Biochemist: The target is isoform 2 of the UDP-N-acetylglucosamine transferase subunit ALG13: MKRAFVTVGTTSFDELVARVVANDCVQILESLGYNHLVLQVGRGTVVPKPFRTESFTLDVYRYKDSLKEDLQQADLVISHAGAGSCLESLEKGKPLVVVVNEKLMNNHQFELAKQLHKEGHLFYCTCSTLPGLLQSMDLSTLKCYPPGQPEKFSAFLDKVVGLQK

The starting design is a 69-residue minibinder: GEEMRRELAEYMDRLDDLLERLMKEGKISEEKFDEYVELIEDIRYYNRQGDDFKAVKRILDKLERAIRQ

Predicted structure:
Amino acid sequence: MKRAFVTVGTTSFDELVARVVANDCVQILESLGYNHLVLQVGRGTVVPKPFRTESFTLDVYRYKDSLKEDLQQADLVISHAGAGSCLESLEKGKPLVVVVNEKLMNNHQFELAKQLHKEGHLFYCTCSTLPGLLQSMDLSTLKCYPPGQPEKFSAFLDKVVGLQK
Amino acid sequence: GEEMRRELAEYMDRLDDLLERLMKEGKISEEKFDEYVELIEDIRYYNRQGDDFKAVKRILDKLERAIRQ
Repeated sequence: MKRAFVTVGTTSFDELVARVVANDCVQILESLGYNHLVLQVGRGTVVPKPFRTESFTLDVYRYKDSLKEDLQQADLVISHAGAGSCLESLEKGKPLVVVVNEKLMNNHQFELAKQLHKEGHLFYCTCSTLPGLLQSMDLSTLKCYPPGQPEKFSAFLDKVVGLQK
Repeated sequence: GEEMRRELAEYMDRLDDLLERLMKEGKISEEKFDEYVELIEDIRYYNRQGDDFKAVKRILDKLERAIRQ
């Protein structure tokens, strides 16, 4: 009886929201032992209707004051490529799949996710490749993320903000 | 300490309000709005993680200038 947490933070990523609630993705999650999906849609315009069957529950929300409880209860996190969302999930020791928004592929935020993937800490994909990744991935291969790297994150934020024009 | 953390969180709340207003007025694109909202969320995470409040403040001042351009 496992729980998946899907989050786009406070942003809009309608393609991911639609993707994870599609019948094929729900069936894949069920086959992997997930019986509960908690979905944060942020400011998106696709807002799936929550439901409960004998085998699966979908809860949906836009915002909470903190993601702490949802992260703590999750056995899998599927997240947009926000650096804070990624690091918060990894620091709580959660298996993490990052889904890249192809409309935003030239921003520096998902460069952090790429580096974390190269280091073995997460998987990443696009919305179109997410179902295949879920079926093929082996979460036991993920390496623990070492905590306590605040200066690297500060430098990353400083760089990214300095590129805004 | 905790007073500065709260003051910086309130600064970020004001930047969120500014972004919402600019979006409603059509003064920033949806893509830029999403980028700025995400940056603010990342900075909130950093503000919660430790006591580097000078860096948080400096980064927020730089971001505010970018938003107001």

Where does it sit?

Structural biologist: Its second helix runs past the target's loops around Thr10, His80 and Leu104 and, with its third helix, rests against the target helix bearing Phe153, Leu157 and Val161. All structures and binding outcomes here are computed, so experiments might show something different.

Biochemist: What does the first candidate, E38M in helix 2, do?

Structural biologist: It is predicted to bind far better and becomes the working design, the basis for further comparison. Methionine gives up glutamate's hydrogen bond to target His80 but still lies against His80, Gly82 and Gln109. This spot probably suits a flexible nonpolar chain better than a charge.

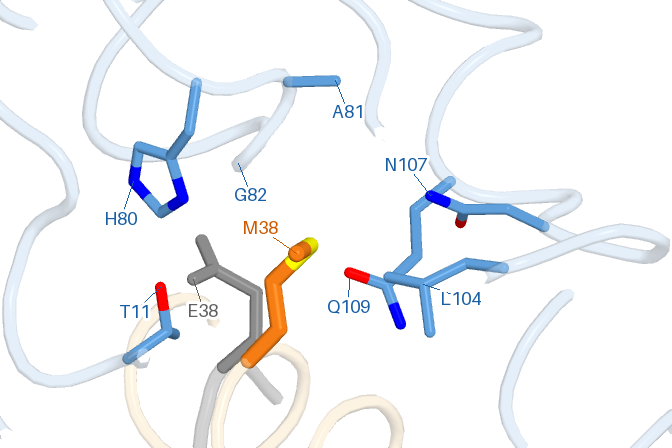
E38M near target His80, Gly82 and Gln109, with the old side chain gray, the new one orange and target residues blue. Here and below, any dashes link polar atoms that lie close in one sampled model; some don't hold up in repeat predictions, and the text doesn't count them.

Biochemist: And I43V, further along that helix?

Structural biologist: Predicted binding is greatly reduced. Binder Ile43 rests on target Leu157, which the shorter valine may struggle to reach, though this candidate cannot be placed reliably enough to tell.

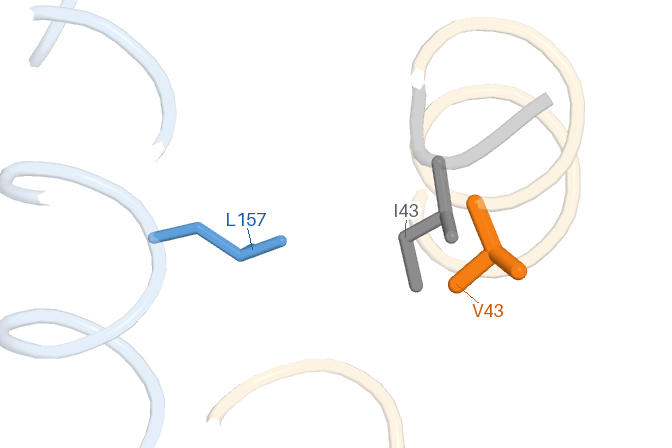
I43V beside target Leu157.

Biochemist: What about V37A, also in helix 2?

Structural biologist: It is predicted to bind worse. Valine touches target Thr11 in the working design, whereas alanine, presumably too small, makes no lasting contact.

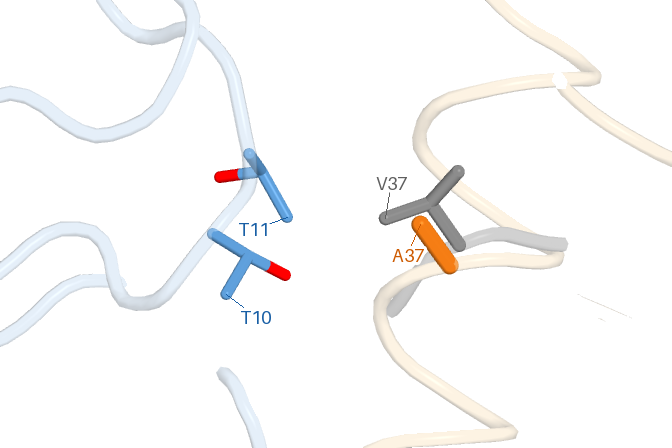
V37A with target Thr10 and Thr11.

Biochemist: How does K62M in helix 3 fare?

Structural biologist: Predicted binding is sharply reduced. Methionine keeps the contact with target Val161 but cannot form lysine's salt bridge to Asp158, suggesting that the charge matters.

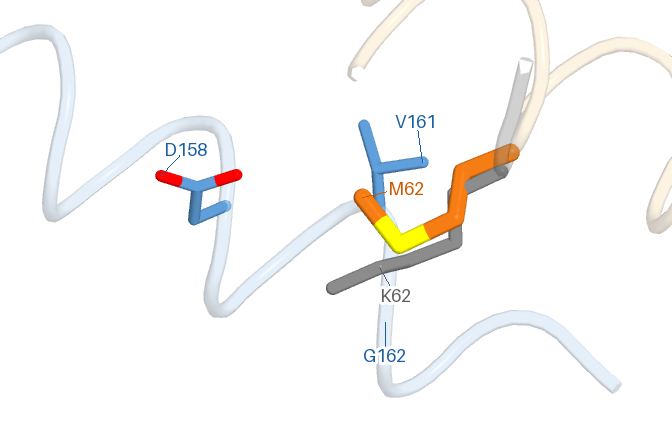
K62M with target Asp158 and Val161.

Biochemist: And L39V, back in helix 2?

Structural biologist: That candidate is predicted to bind worse. Leucine nestles among target Gln109, Val160, Val161 and Gln164, while valine only grazes them. Shorter reach is a likely cause.

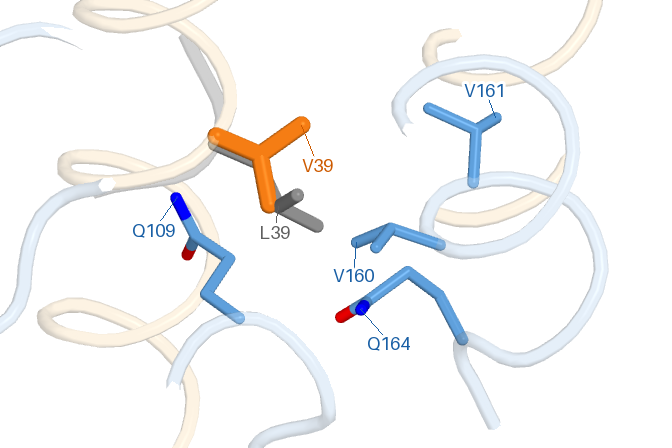
L39V among target Gln109, Val160, Val161 and Gln164.

Biochemist: What happens with E31F, early in that helix?

Structural biologist: It is predicted to bind much worse. The glutamate lies against target Leu104. With phenylalanine the complex has no dependable arrangement, so contacts cannot explain the loss.

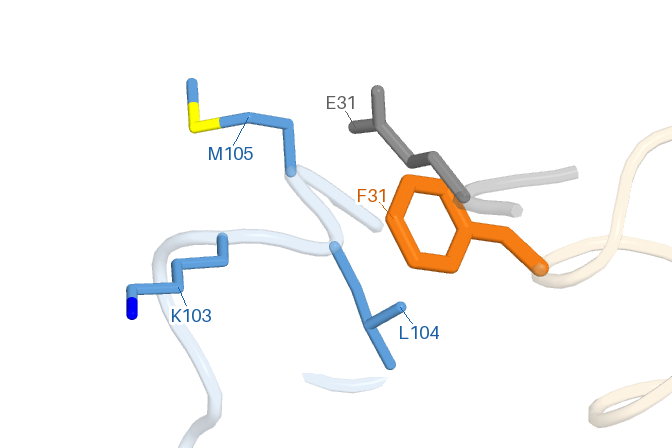
E31F near target Lys103, Leu104 and Met105.

Biochemist: And I43R?

Structural biologist: Predicted binding is greatly reduced, and the binder's placement is uncertain. Arginine puts a long, charged chain where isoleucine meets target Leu157. Taken with valine, this suggests that both size and nonpolar character count.

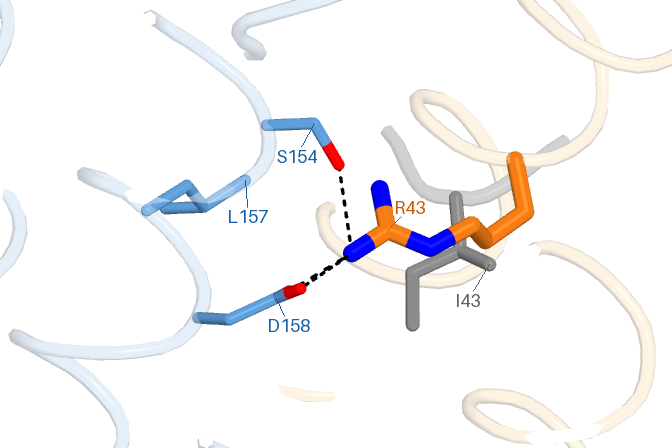
I43R with target Ser154, Leu157 and Asp158.

Biochemist: What about F33S/L63M, in helices 2 and 3?

Structural biologist: The pair is predicted to bind worse. Serine loses phenylalanine's contact with target Arg43, and methionine only brushes target Val161, where leucine sits snugly. Either replacement could be responsible.

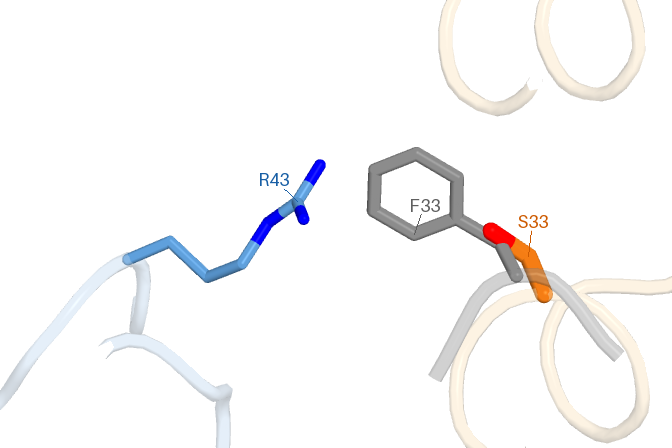
F33S beside target Arg43.

Biochemist: How does M38N compare?

Structural biologist: Predicted binding is reduced. Asparagine touches target Thr11 and Gln109 but loses methionine's contacts with His80 and Gly82. That fits a preference for a long nonpolar side chain here.

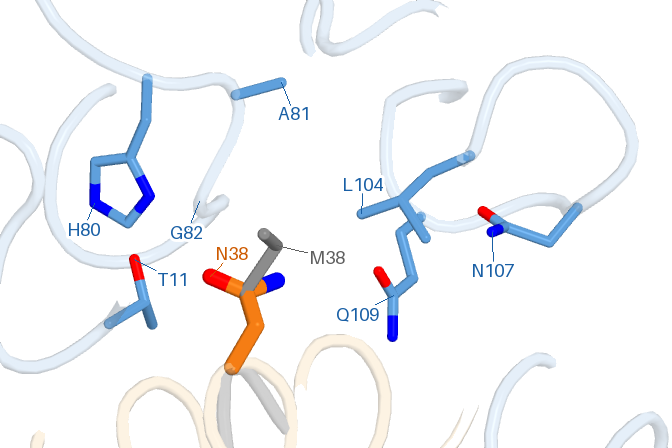
M38N with target Thr11, His80, Gly82 and Gln109.

Biochemist: And M38E/E41R, both in helix 2?

Structural biologist: This candidate is predicted to bind far worse. Binder Glu38 regains its hydrogen bond to target His80, but binder Arg41 loses glutamate's hydrogen bonds to target Thr10. The salt bridge from binder Arg48 to target Glu88 also goes. Undoing E38M could suffice to explain the drop, so arginine's share is unclear.

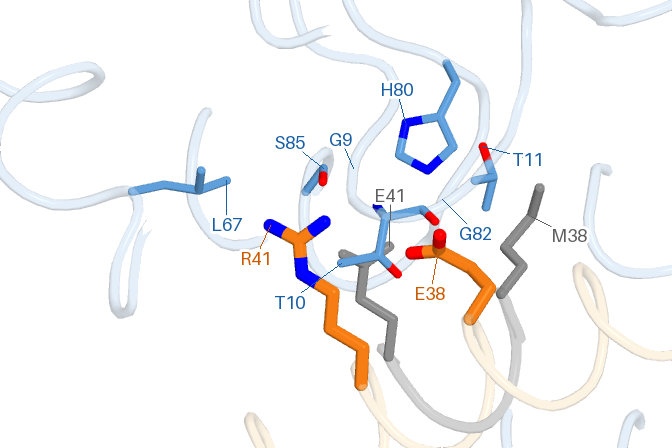
M38E/E41R with target Gly9, Thr10, Thr11 and His80.

Biochemist: What does F33Y/Y46L do, toward opposite ends of that helix?

Structural biologist: Predicted binding is greatly improved, and both replacements join the working design. Binder Tyr33 keeps a ring against target Arg43, and binder Leu46 meets the same target residues as the old tyrosine: Pro150, Phe153, Ser154 and Leu157. New hydrogen bonds link binder Glu30's backbone to target Arg43, and binder Asp34 to target Ser12's backbone, while binder Ile43 loses its contact with target Leu157. The helix may settle more favorably, but neither replacement can be credited alone.

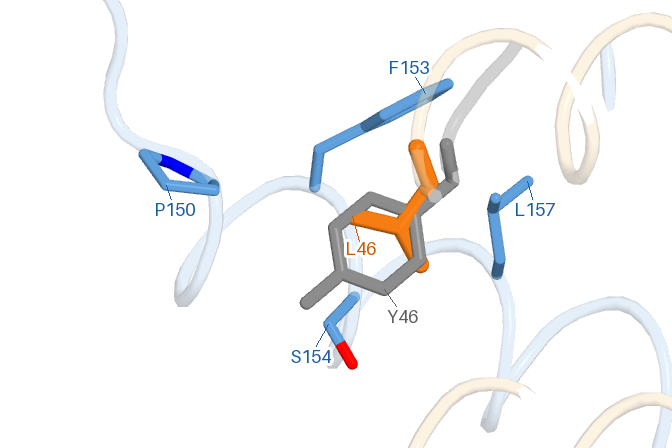
Y46L with target Pro150, Phe153, Ser154 and Leu157.

Biochemist: And G50T, in the loop after helix 2?

Structural biologist: It is predicted to bind better and is carried forward. Glycine has no stable target contact, and threonine merely skims target Pro150. Some polar links disappear, including binder Arg58's salt bridge to target Asp158, so the contacts leave the gain unexplained.

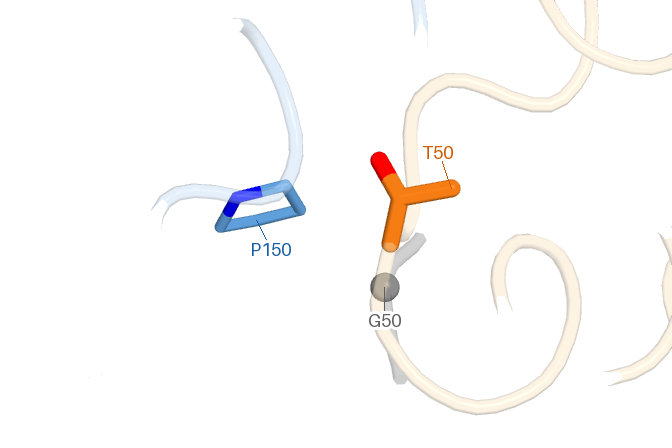
G50T near target Pro150.

Biochemist: What about I28D/Y45S, in the loop before helix 2 and the helix itself?

Structural biologist: Predicted binding is much reduced, with no trustworthy placement. Binder Ile28 has no regular target partner, whereas binder Tyr45 covers target Gly84, Leu87, Glu88 and Phe153 and hydrogen-bonds to Glu91. Losing that ring is a plausible cause, but aspartate might also disturb the binder's fold.

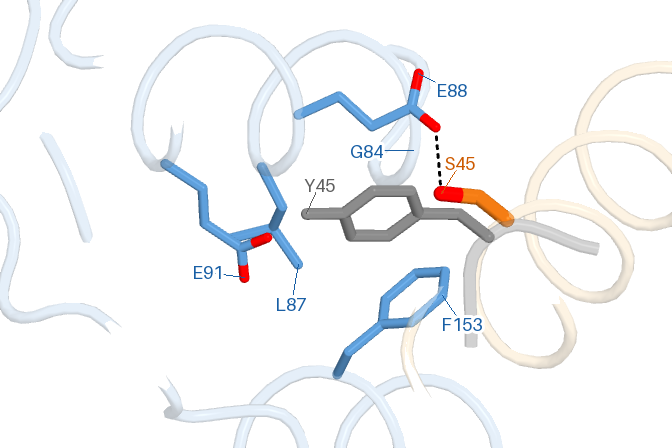
Y45S with target Leu87, Glu88, Glu91 and Phe153.

Biochemist: And E30I/E35L, early in helix 2?

Structural biologist: Predicted binding is essentially unchanged, so the working design stays. Isoleucine loses the backbone hydrogen bond to target Arg43. Leucine loses one to target Met105, but keeps touching Leu104 and adds packing against Asn107 and Gln109. The gains and losses may cancel.

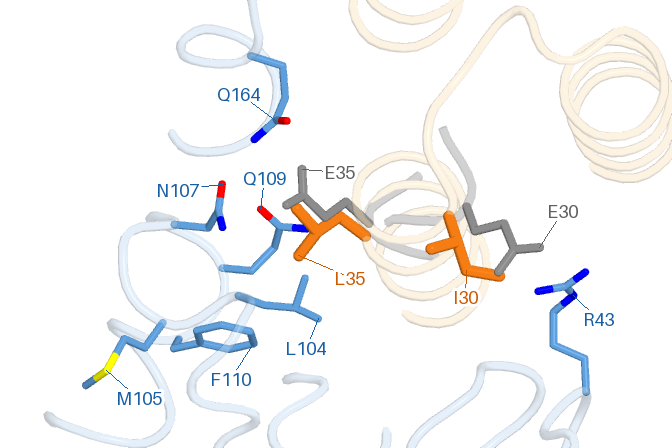
E30I/E35L with target Arg43, Leu104, Met105 and Gln109.

Biochemist: How about Q69K, at the binder's C-terminus?

Structural biologist: It is predicted to bind about as well and is not kept. Both side chains hardly reach target Lys165, so the position probably contributes little.

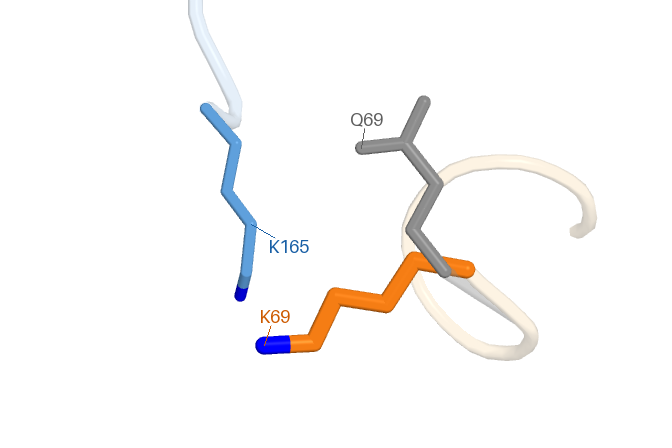
Q69K near target Lys165.

Biochemist: What does D42E do, within helix 2?

Structural biologist: It is predicted to bind far worse. Aspartate hydrogen-bonds to the backbone of target Ala83 and Gly84, at the start of a helix, where negative charge is generally welcome. Glutamate keeps the bond to Ala83 but loses the one to Gly84 and the contact with Phe153. Its extra length apparently spoils the fit.

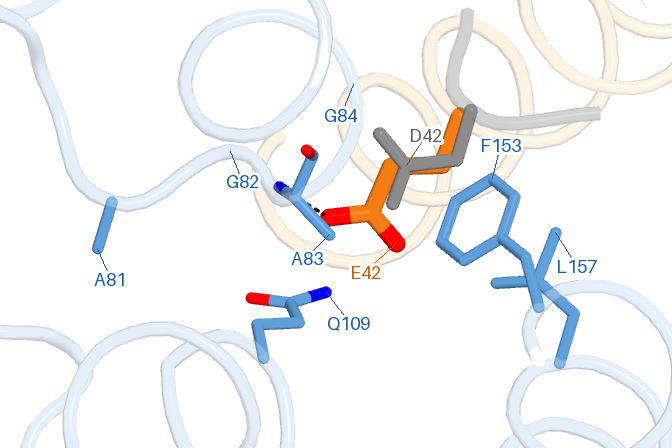
D42E with target Ala83, Gly84, Phe153 and Leu157.

Biochemist: And D42F?

Structural biologist: Predicted binding is again greatly reduced. The ring adds contacts with target Leu87, Leu112 and Phe156, among others, but cannot make those backbone hydrogen bonds. Binder Glu41 also loses its bonds to target Thr10. Extra packing seems a poor substitute for aspartate's polar geometry.

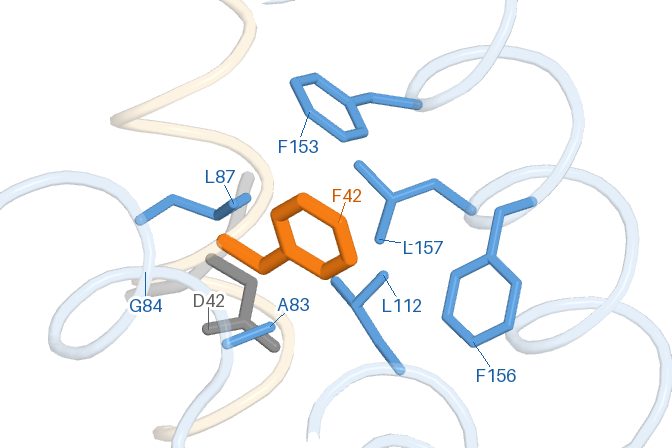
D42F among target Ala83, Gly84, Leu87, Leu112 and Phe156.

Biochemist: What about E35W/Y45E?

Structural biologist: That candidate is predicted to bind much worse. Tryptophan leaves target Leu104 and Met105 and lies against Asn107, Gln109, Val160 and Gln164. Binder Glu45 loses tyrosine's hydrogen bond to target Glu91 and brings negative charge close to target Glu88. Repulsion may contribute, though the two effects cannot be separated.

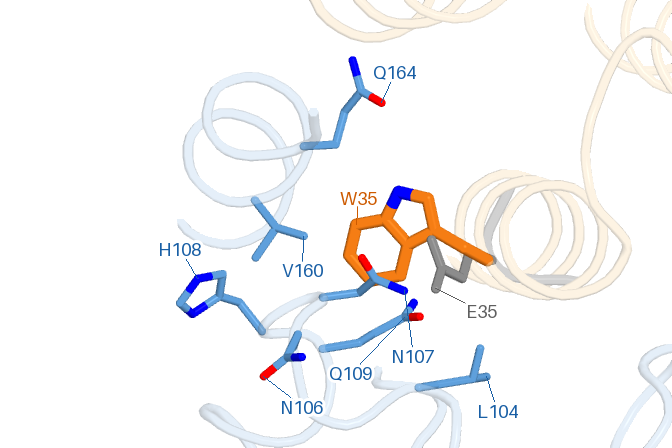
E35W with target Leu104, Asn107, Gln109, Val160 and Gln164.

Biochemist: And E31W?

Structural biologist: Predicted binding is roughly unchanged, and the replacement is not kept. Glutamate now only grazes target Lys103 and Leu104, while tryptophan leans on Lys103. The contacts do not explain why this ring is tolerated when phenylalanine is not, although the two enter different working designs.

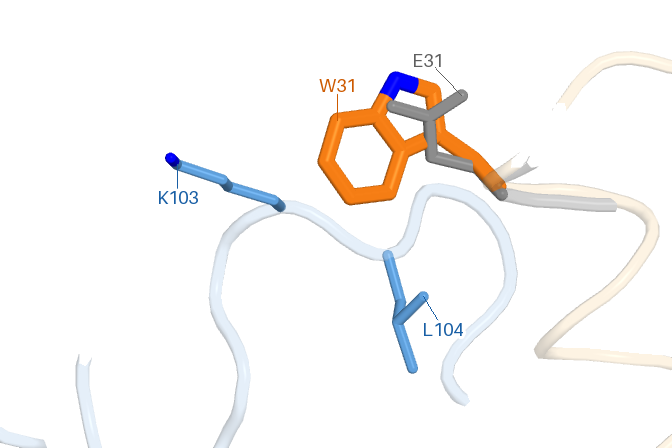
E31W beside target Lys103 and Leu104.

Biochemist: Which design comes out best overall?

Structural biologist: The one carrying F33Y/E38M/Y46L/G50T, which is predicted to bind far better than the start, with a confidently modelled interface: GEEMRRELAEYMDRLDDLLERLMKEGKISEEKYDEYVMLIEDIRYLNRQTDDFKAVKRILDKLERAIRQ

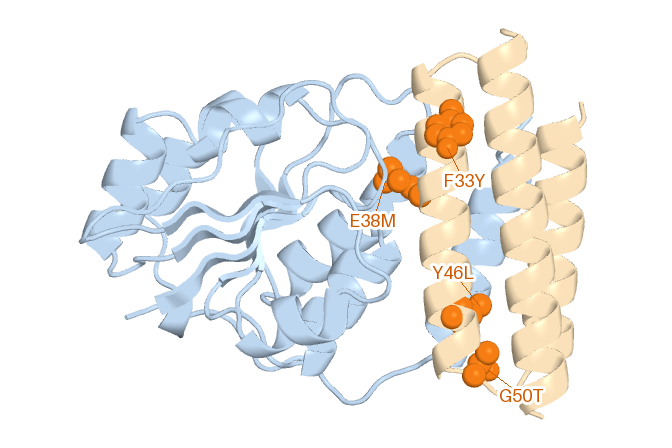
The final complex, with the target pale blue, the binder pale orange and side chains that differ from the start as orange spheres.

Biochemist: So what does this target want from a binder?

Structural biologist: The predictions favor a helix combining well-sized nonpolar side chains with precisely placed polar ones. On the binder, that means methionine at 38 against target His80 and Gln109, aspartate at 42 for the backbone of target Ala83 and Gly84, and lysine at 62, on the neighboring helix, opposite target Asp158. Binder Val37, Leu39 and Ile43 are each preferred to the smaller alternative tried, and Thr50 helps for unclear reasons.

Support for binder Tyr33, Tyr45 and Leu46 comes from paired replacements. It points to a ring beside target Arg43, a tyrosine reaching target Glu91 and a leucine on the patch around target Phe153. Binder positions 30 and 69 look more tolerant.

The predictions argue against trimming the nonpolar contacts at binder positions 37, 39 and 43, putting glutamate or asparagine at 38 or arginine at 43, enlarging Asp42, or removing Lys62's charge. An acidic side chain next to target Glu88 is probably also best avoided.